# Substitutions in a minibinder against translation initiation factor 1A

The target is translation initiation factor 1A from Candidatus Marsarchaeota group 2.

Target sequence: MVEANTPSDKELRKPAEGELLGVIIQLVGYDRAKVRCSDYKVRVCRIPGRMKKKIWLRENDIVLVAPWDFQSDTRGDIVYKYEKDEVRKLKSLGIQLPE

Starting binder: SEQEEAEALEEAIAAHFLEFNAWMLRRLGEDPEVRELRRQVEEGADGPEFDRLMFRIMAREFKRFLAAKAANQ

Structure prediction before any mutation:
Amino acid sequence: MVEANTPSDKELRKPAEGELLGVIIQLVGYDRAKVRCSDYKVRVCRIPGRMKKKIWLRENDIVLVAPWDFQSDTRGDIVYKYEKDEVRKLKSLGIQLPE
Amino acid sequence: SEQEEAEALEEAIAAHFLEFNAWMLRRLGEDPEVRELRRQVEEGADGPEFDRLMFRIMAREFKRFLAAKAANQ
Repeated sequence: MVEANTPSDKELRKPAEGELLGVIIQLVGYDRAKVRCSDYKVRVCRIPGRMKKKIWLRENDIVLVAPWDFQSDTRGDIVYKYEKDEVRKLKSLGIQLPE
Repeated sequence: SEQEEAEALEEAIAAHFLEFNAWMLRRLGEDPEVRELRRQVEEGADGPEFDRLMFRIMAREFKRFLAAKAANQ
């Protein structure tokens, strides 16, 4: 049963101003990953949060990145991870995903 | 305390993160409790009952990971 107010059914997270779509190309540690972003730049990004979210990350996950104000071409924060069904929804809307 | 034990486990996992991440991704294909834990995380589960499940499974898997690592020395 799908309810109108469940998170997975109600809203697809979109990039806010300054945020970029990205694809994880390499995990580099507990709190860092290399991400190829939609502006064609590769950034070493922080992975905030607790172990319960980090341990399941893998290469090719689609994420949102907020570049840092300093070193904005090469550093950023991962601010959201798209689940498999959300990636399919992004594709169905015609949004170009990073590769 | 339970909070102190959870923090110690997280620190230990962080020290081995790349190997343990690979371990857990493989364990998804082997263990139904690991699959169930991942599903609950994806659904946004939280609260004390979930925290106890999370700790139990992660501690069990980290112990198994360390034992397997030691056996290869």

Every structure and effect described here is computed, and none has been measured.

1. The first candidate makes the substitution Arg38→Trp in the binder's second helix, where the arginine rests against the target's Trp56. Computed binding goes down sharply, and the starting design remains the current lead. No reliable complex is predicted. A rigid indole may not fit where the flexible arginine lies along the target's ring.

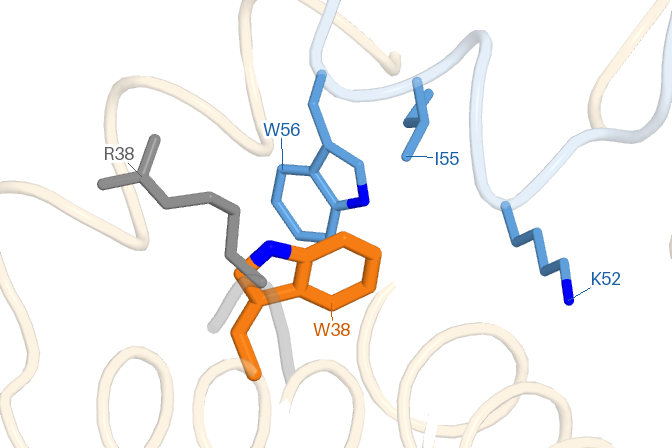
Arg38→Trp superimposed on the lead's pose near target Lys52, Ile55 and Trp56, with the old side chain gray, the new one orange and target residues blue. Only one of the repeated predictions is pictured each time, with dashes for its possible hydrogen bonds; a bond that most other predictions lack is treated as absent in the text.

2. This candidate combines Ala14→Ile and Leu18→Phe in the first helix with Glu42→Arg in the second. On the target, Ala14 touches Tyr30, Leu18 touches Leu27 and Val28, and Glu42 lies against the like-charged Glu83. The combination ranks far lower and is dropped. Its placement on the target is uncertain. Added bulk on the first helix could crowd the interface, but the effects cannot be separated.

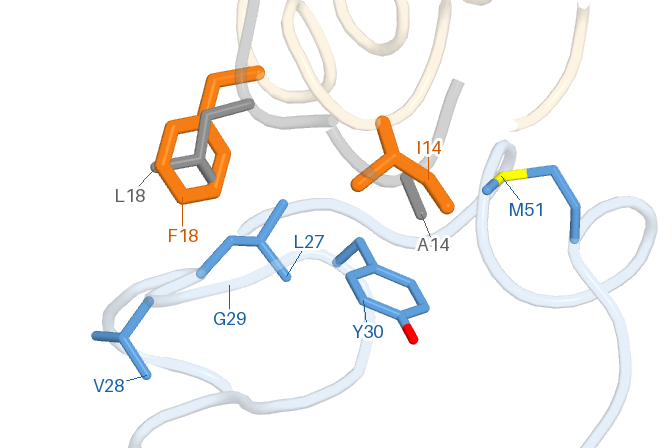
Leu18→Phe and Ala14→Ile with target Leu27, Val28, Gly29, Tyr30 and Met51.

3. Arg38→Glu reverses the charge of the binder residue beside target Trp56. It is predicted to be very damaging, and the lead is unchanged. With no dependable pose, the cause can only be inferred: glutamate is shorter and lacks the positive, flat end group that suits an aromatic face.

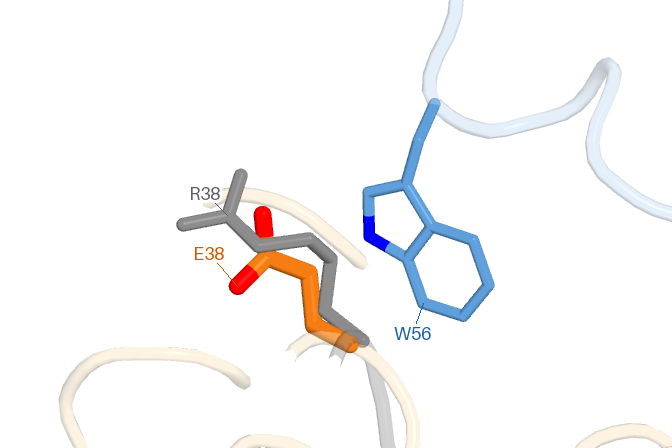
Arg38→Glu beside target Trp56.

4. Ala14→Phe, Phe17→Asn and Asn21→Trp all alter the first helix. Ala14 meets target Tyr30, Phe17 covers target Gly29, Tyr30, Lys54 and Ile55, and Asn21 hydrogen-bonds to the target backbone at Ile55 and Leu57. The candidate is predicted to bind much more weakly and is discarded. It has no well-defined binding mode. It removes both a broadly packed ring and a hydrogen-bonding amide while adding bulk, and any of these could be responsible.

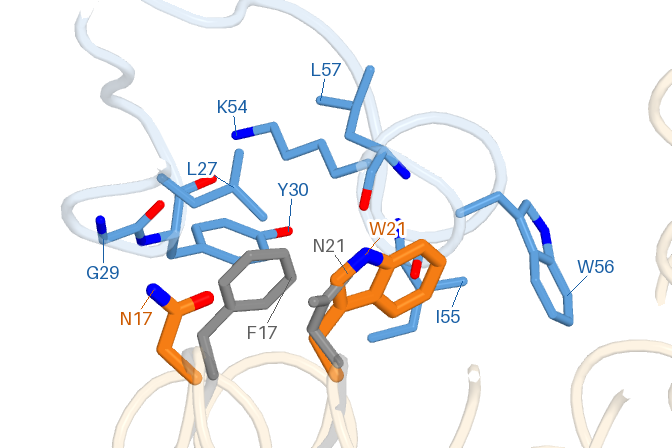
Asn21→Trp and Phe17→Asn superimposed on the lead's pose, near target Gly29, Tyr30, Lys54, Ile55 and Leu57.

5. In the third helix, Met54→Phe replaces a side chain that touches target Met51 and Lys52. The substitution is predicted to be harmless, with essentially no change in rank, and is not adopted. The ring keeps both partners. Binder Asp46 gains a salt bridge to target Lys52, while binder Phe50 and Met58 lose touch with target Lys52 and Ile55, respectively. These changes may cancel.

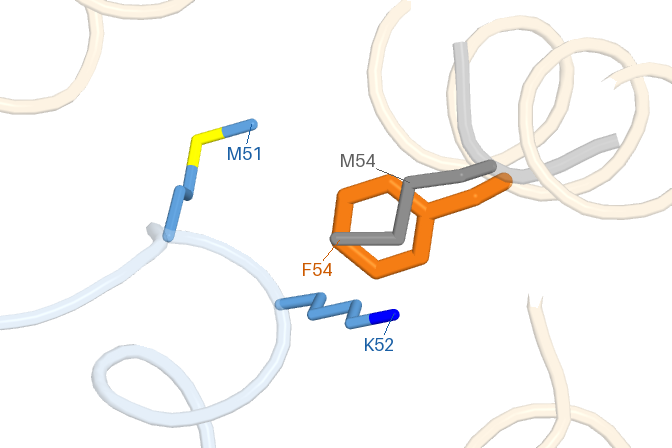
Met54→Phe with target Met51 and Lys52.

6. Asn21→Gln lengthens the binder side chain that hydrogen-bonds to the backbone of target Ile55 and Leu57. Computed binding falls steeply, so the lead keeps asparagine. The complex is no longer predicted reliably. Backbone partners have little freedom to move, and one extra methylene probably carries the amide out of register.

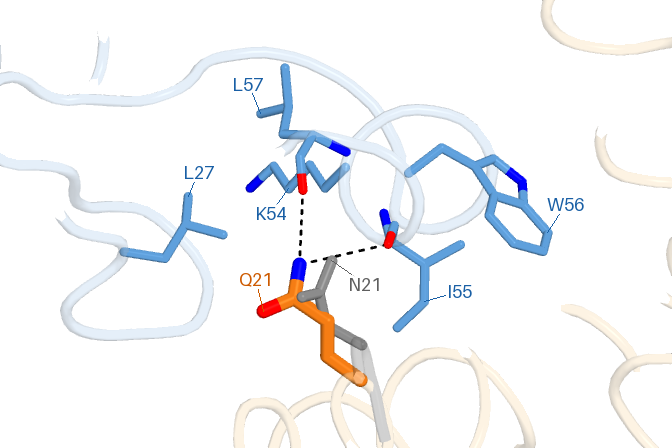
Asn21→Gln near target Leu27, Lys54, Ile55, Trp56 and Leu57.

7. Ala6→Arg changes a residue early in the first helix that has no persistent contact with the target. The candidate ranks higher and becomes the current lead. The arginine makes no lasting contact either, so the interface does not explain the gain. An indirect effect on this glutamate-rich helix is possible.

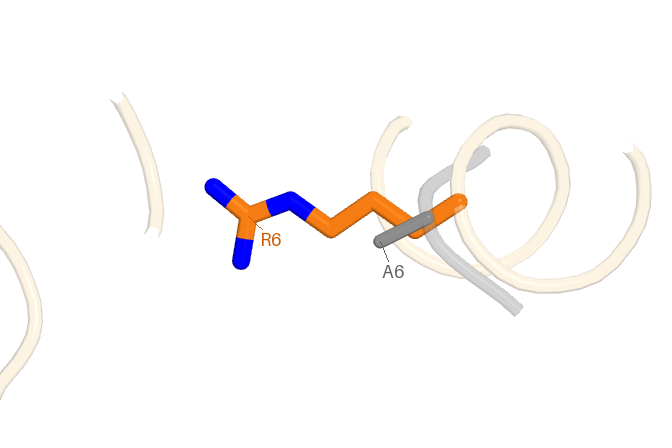
Ala6→Arg, with no target residue close enough to be drawn.

8. Glu10→Arg, Glu42→Asp and Phe50→Gln alter one position in each helix. In the current lead, Glu10 lies against target Met51, Glu42 is next to target Glu83, and Phe50 only grazes target Lys52. Together they are predicted to be very harmful and are not kept. No convincing pose emerges. Arginine at 10 might be repelled by the target's basic Arg50, but no single substitution can be blamed.

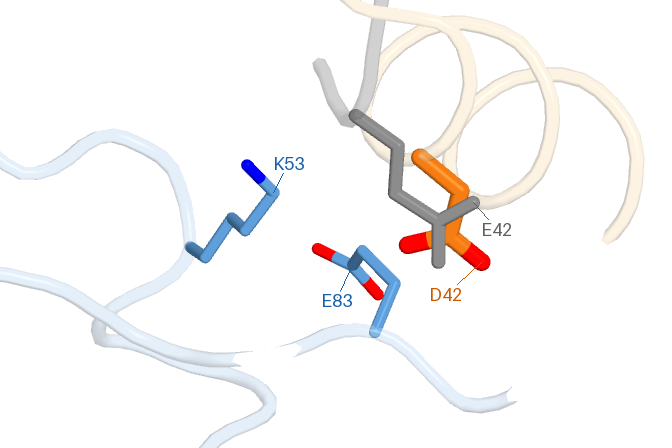
Glu42→Asp with target Lys53 and Glu83.

9. Met54→Phe is now applied to the lead carrying Arg6, in which the methionine touches only target Lys52. It is predicted to be advantageous, and this candidate takes over as the current lead. Phe54 reaches target Met51 as well as Lys52. Binder Phe55 also meets target Met51, although binder Met58 loses target Ile55. Fuller nonpolar cover of Met51 may explain the gain, which would fit the unchanged rank in candidate 5, where Met54 already reached that residue.

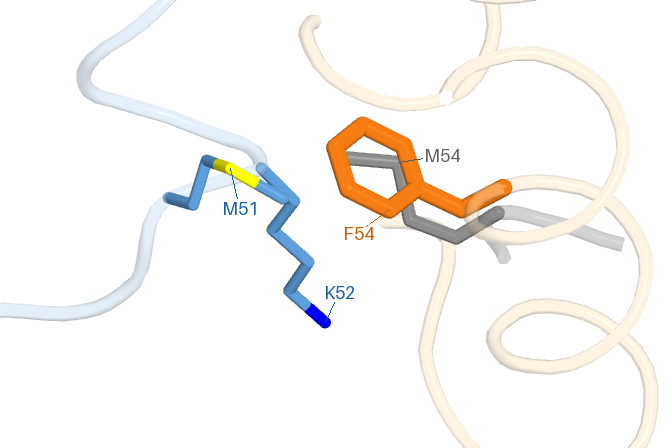
Met54→Phe beside target Met51 and Lys52.

10. Arg38→Phe puts a benzene ring in place of the binder arginine that contacts target Trp56. The candidate ranks far lower and is set aside. Its pose is uncertain, as with tryptophan and glutamate here. All three results suggest a need for arginine's combination of reach, flexibility and positive charge, which would allow a cation–π interaction with the indole.

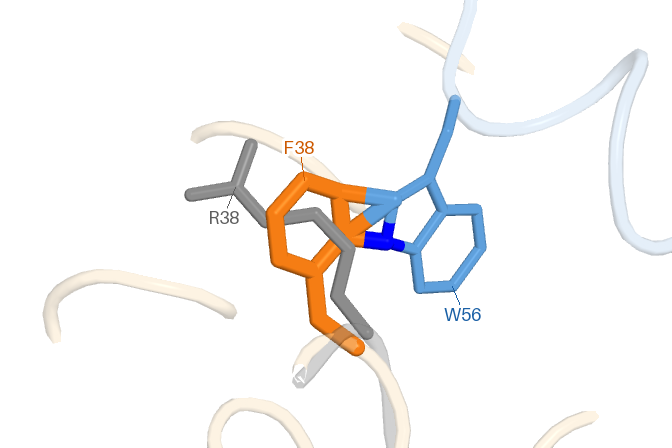
Arg38→Phe beside target Trp56.

11. Ile13→Glu replaces a first-helix residue that sits against target Met51. Predicted binding is much weaker, and the lead retains isoleucine. No trustworthy complex is obtained. The likely cost is that of exchanging a hydrophobic contact for a carboxylate, which gives up water poorly beside a nonpolar side chain.

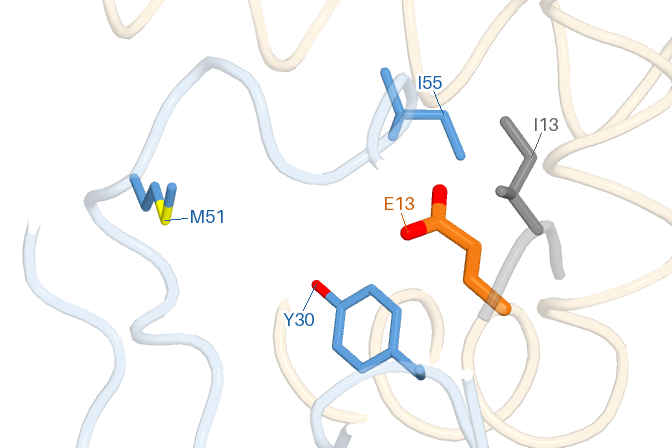
Ile13→Glu with target Tyr30, Met51 and Ile55.

12. Phe54→Val shrinks the binder residue that spans target Met51 and Lys52. Computed binding goes down by a large margin, and Phe54 stays. Valine reaches only Lys52, and binder Phe55 also leaves target Met51. Binder Ala45 loses a backbone hydrogen bond to target Lys52, binder Asp46 loses its salt bridge to target Arg50, and binder Arg38 comes near the like-charged target Arg58. New contacts from binder Asp51 to target Lys52 and binder Met58 to target Ile55 apparently do not compensate in this background.

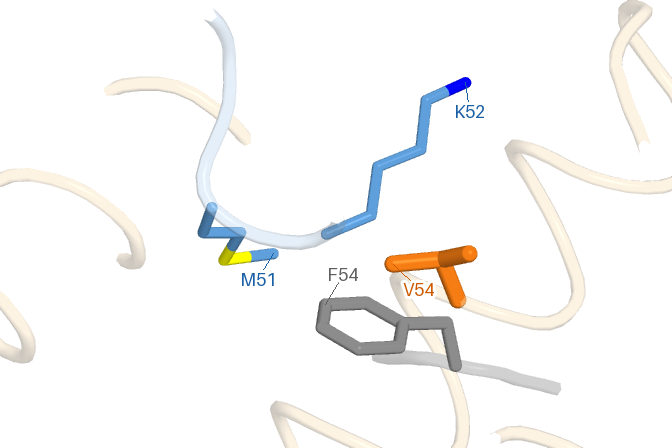
Phe54→Val with target Met51 and Lys52.

13. Phe17→His changes the binder ring that lies across target Gly29, Tyr30, Lys54 and Ile55. The substitution is predicted to be severely damaging and is rejected. The binder has no settled position on the target. A smaller, more polar imidazole probably fills this largely nonpolar site poorly.

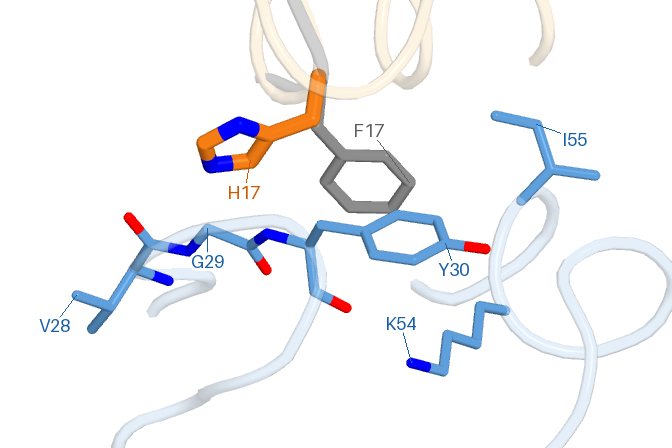
Phe17→His superimposed on the lead's pose, near target Val28, Gly29, Tyr30, Lys54 and Ile55.

14. This candidate joins Glu42→Arg, Leu53→Arg and Phe54→Val. Glu42 faces the like charge of target Glu83, Leu53 has no stable target contact, and Phe54 touches target Met51 and Lys52. The set is predicted to be helpful and gives the new current lead. Arg42 forms a salt bridge with target Glu83, Arg53 stays clear of the target, and Val54 keeps only Lys52. Binder Phe17 gains target Met51, and binder Asp51 pairs with target Lys52. Against this, binder Glu10 loses target Tyr30, binder Ala45 loses its backbone hydrogen bond, and binder Arg38 nears target Arg58. Since Val54 alone ranked far lower, one or both arginines presumably make the difference. Turning repulsion into attraction at Glu83 is a plausible cause, but Arg42 is never tested alone and was also present in the much lower-ranked candidate 2.

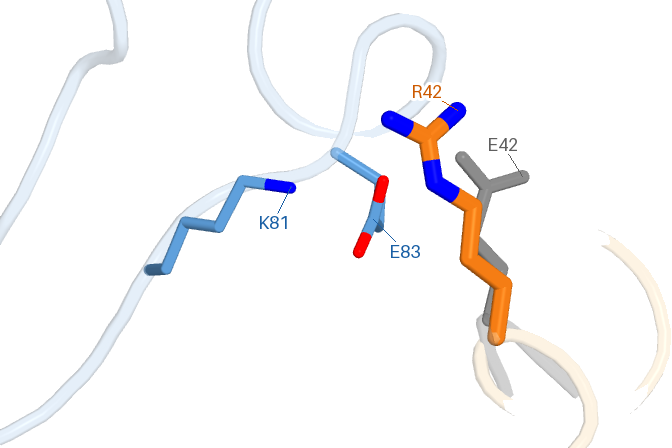
Glu42→Arg with target Lys81 and Glu83.

15. Leu25→Pro replaces a first-helix residue in contact with target Trp56 and Arg58. The candidate ranks far below the current lead and is not carried forward. No credible pose is found. Proline cannot donate a helical backbone hydrogen bond, so it probably distorts the helix in addition to removing leucine's packing.

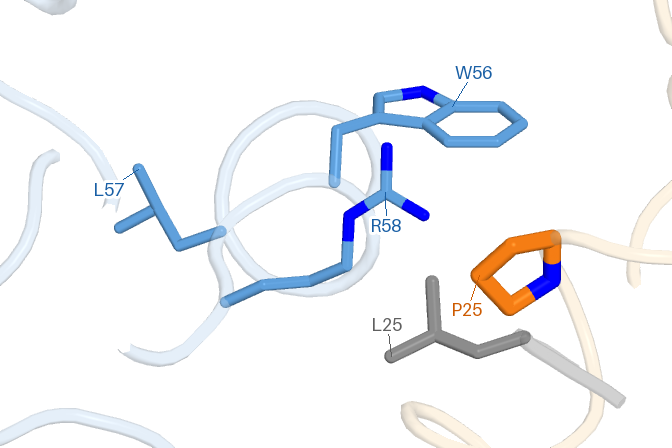
Leu25→Pro with target Trp56, Leu57 and Arg58.

16. Phe17→Trp enlarges the binder ring, which now touches target Gly29, Tyr30, Met51, Lys54 and Ile55. Computed binding goes down, and phenylalanine is retained. Tryptophan keeps all these partners and adds a hydrogen bond to the backbone of target Gly29, so the contacts do not account for the loss. Taken with the histidine result, this suggests a site closely matched to phenylalanine's size and nonpolar character.

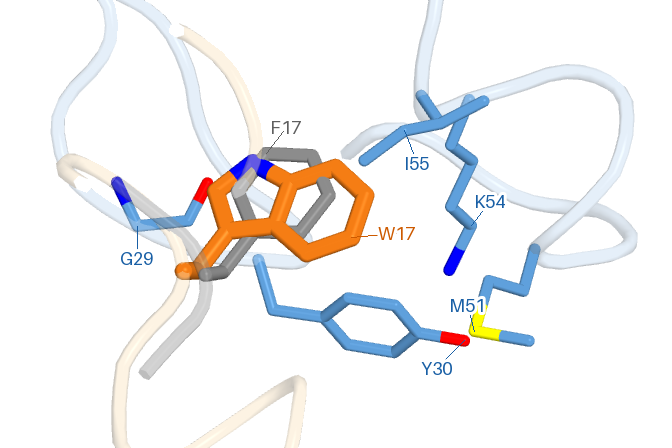
Phe17→Trp with target Gly29, Tyr30, Met51, Lys54 and Ile55.

17. Leu18→Met, Asn21→Tyr and Leu28→Phe are made together along the first helix. On the target, Leu18 meets Leu27, Val28 and Gly29, Asn21 bonds to the backbone of Ile55 and Leu57, and Leu28 contacts Trp56. The candidate is predicted to bind far more weakly, leaving the lead in place. Its binding geometry is unresolved. Given candidate 6, losing Asn21 could be enough, though the other substitutions may contribute.

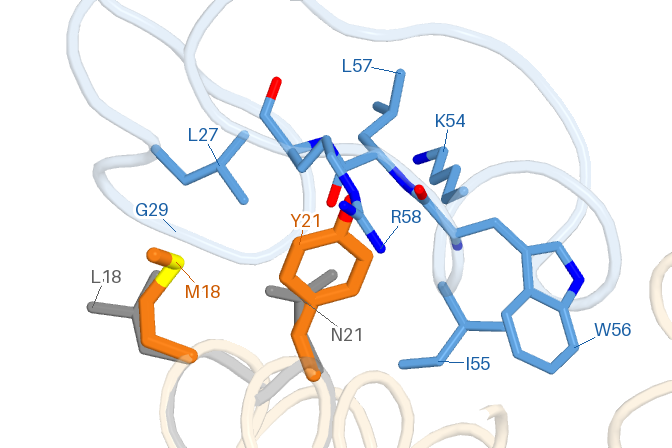
Asn21→Tyr and Leu18→Met superimposed on the lead's pose, near target Leu27, Gly29, Ile55, Trp56, Leu57 and Arg58.

18. Met58→Ile alters a third-helix residue that rests on target Ile55. It is predicted to be strongly harmful and is not kept. Isoleucine holds that contact and adds target Met51, but binder Phe17, Leu18 and Leu37 lose target Met51, Val28 and Trp56, respectively. Binder Arg38 also approaches the like-charged target Lys81. The stiffer, β-branched side chain may shift the helices enough to loosen packing elsewhere.

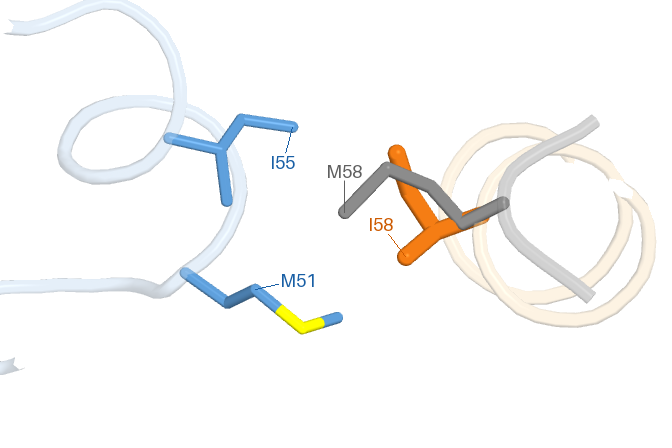
Met58→Ile with target Met51 and Ile55.

The best design overall is candidate 14, which differs from the start by Ala6→Arg, Glu42→Arg, Leu53→Arg and Met54→Val. It ranks far higher than the starting design, and its interface is predicted with confidence.

Final binder: SEQEEREALEEAIAAHFLEFNAWMLRRLGEDPEVRELRRQVREGADGPEFDRRVFRIMAREFKRFLAAKAANQ

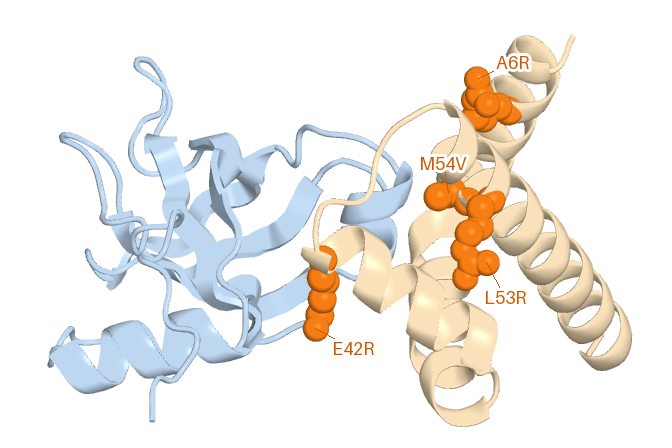
The final complex, with the target pale blue, the binder pale orange and side chains that differ from the start shown as orange spheres.

The predictions favor close nonpolar packing around the target's Met51, Ile55 and Trp56 and its Leu27–Tyr30 stretch. On the binder, this calls for phenylalanine at 17, a hydrophobic residue such as isoleucine at 13, flexible methionine at 58 and a helix-compatible leucine at 25. Binder Ala14, Leu18, Phe20, Met24, Leu28, Val34 and Leu37 complete this surface, though none is tested alone. Position 54 depends on context, with phenylalanine helpful in one background and valine favored only alongside Arg42 and Arg53.

Among polar residues, the predictions favor binder Asn21 for its fit to the target backbone and binder Arg38 against target Trp56. The best design also has complementary charges, with binder Arg42 opposite target Glu83 and binder Asp46 and Asp51 opposite target Arg50 and Lys52. The changes predicted to weaken binding, and so best avoided, are a larger residue at 21, an aromatic or acidic one at 38, a bulkier or more polar ring at 17, an acid at 13, proline at 25 and isoleucine at 58.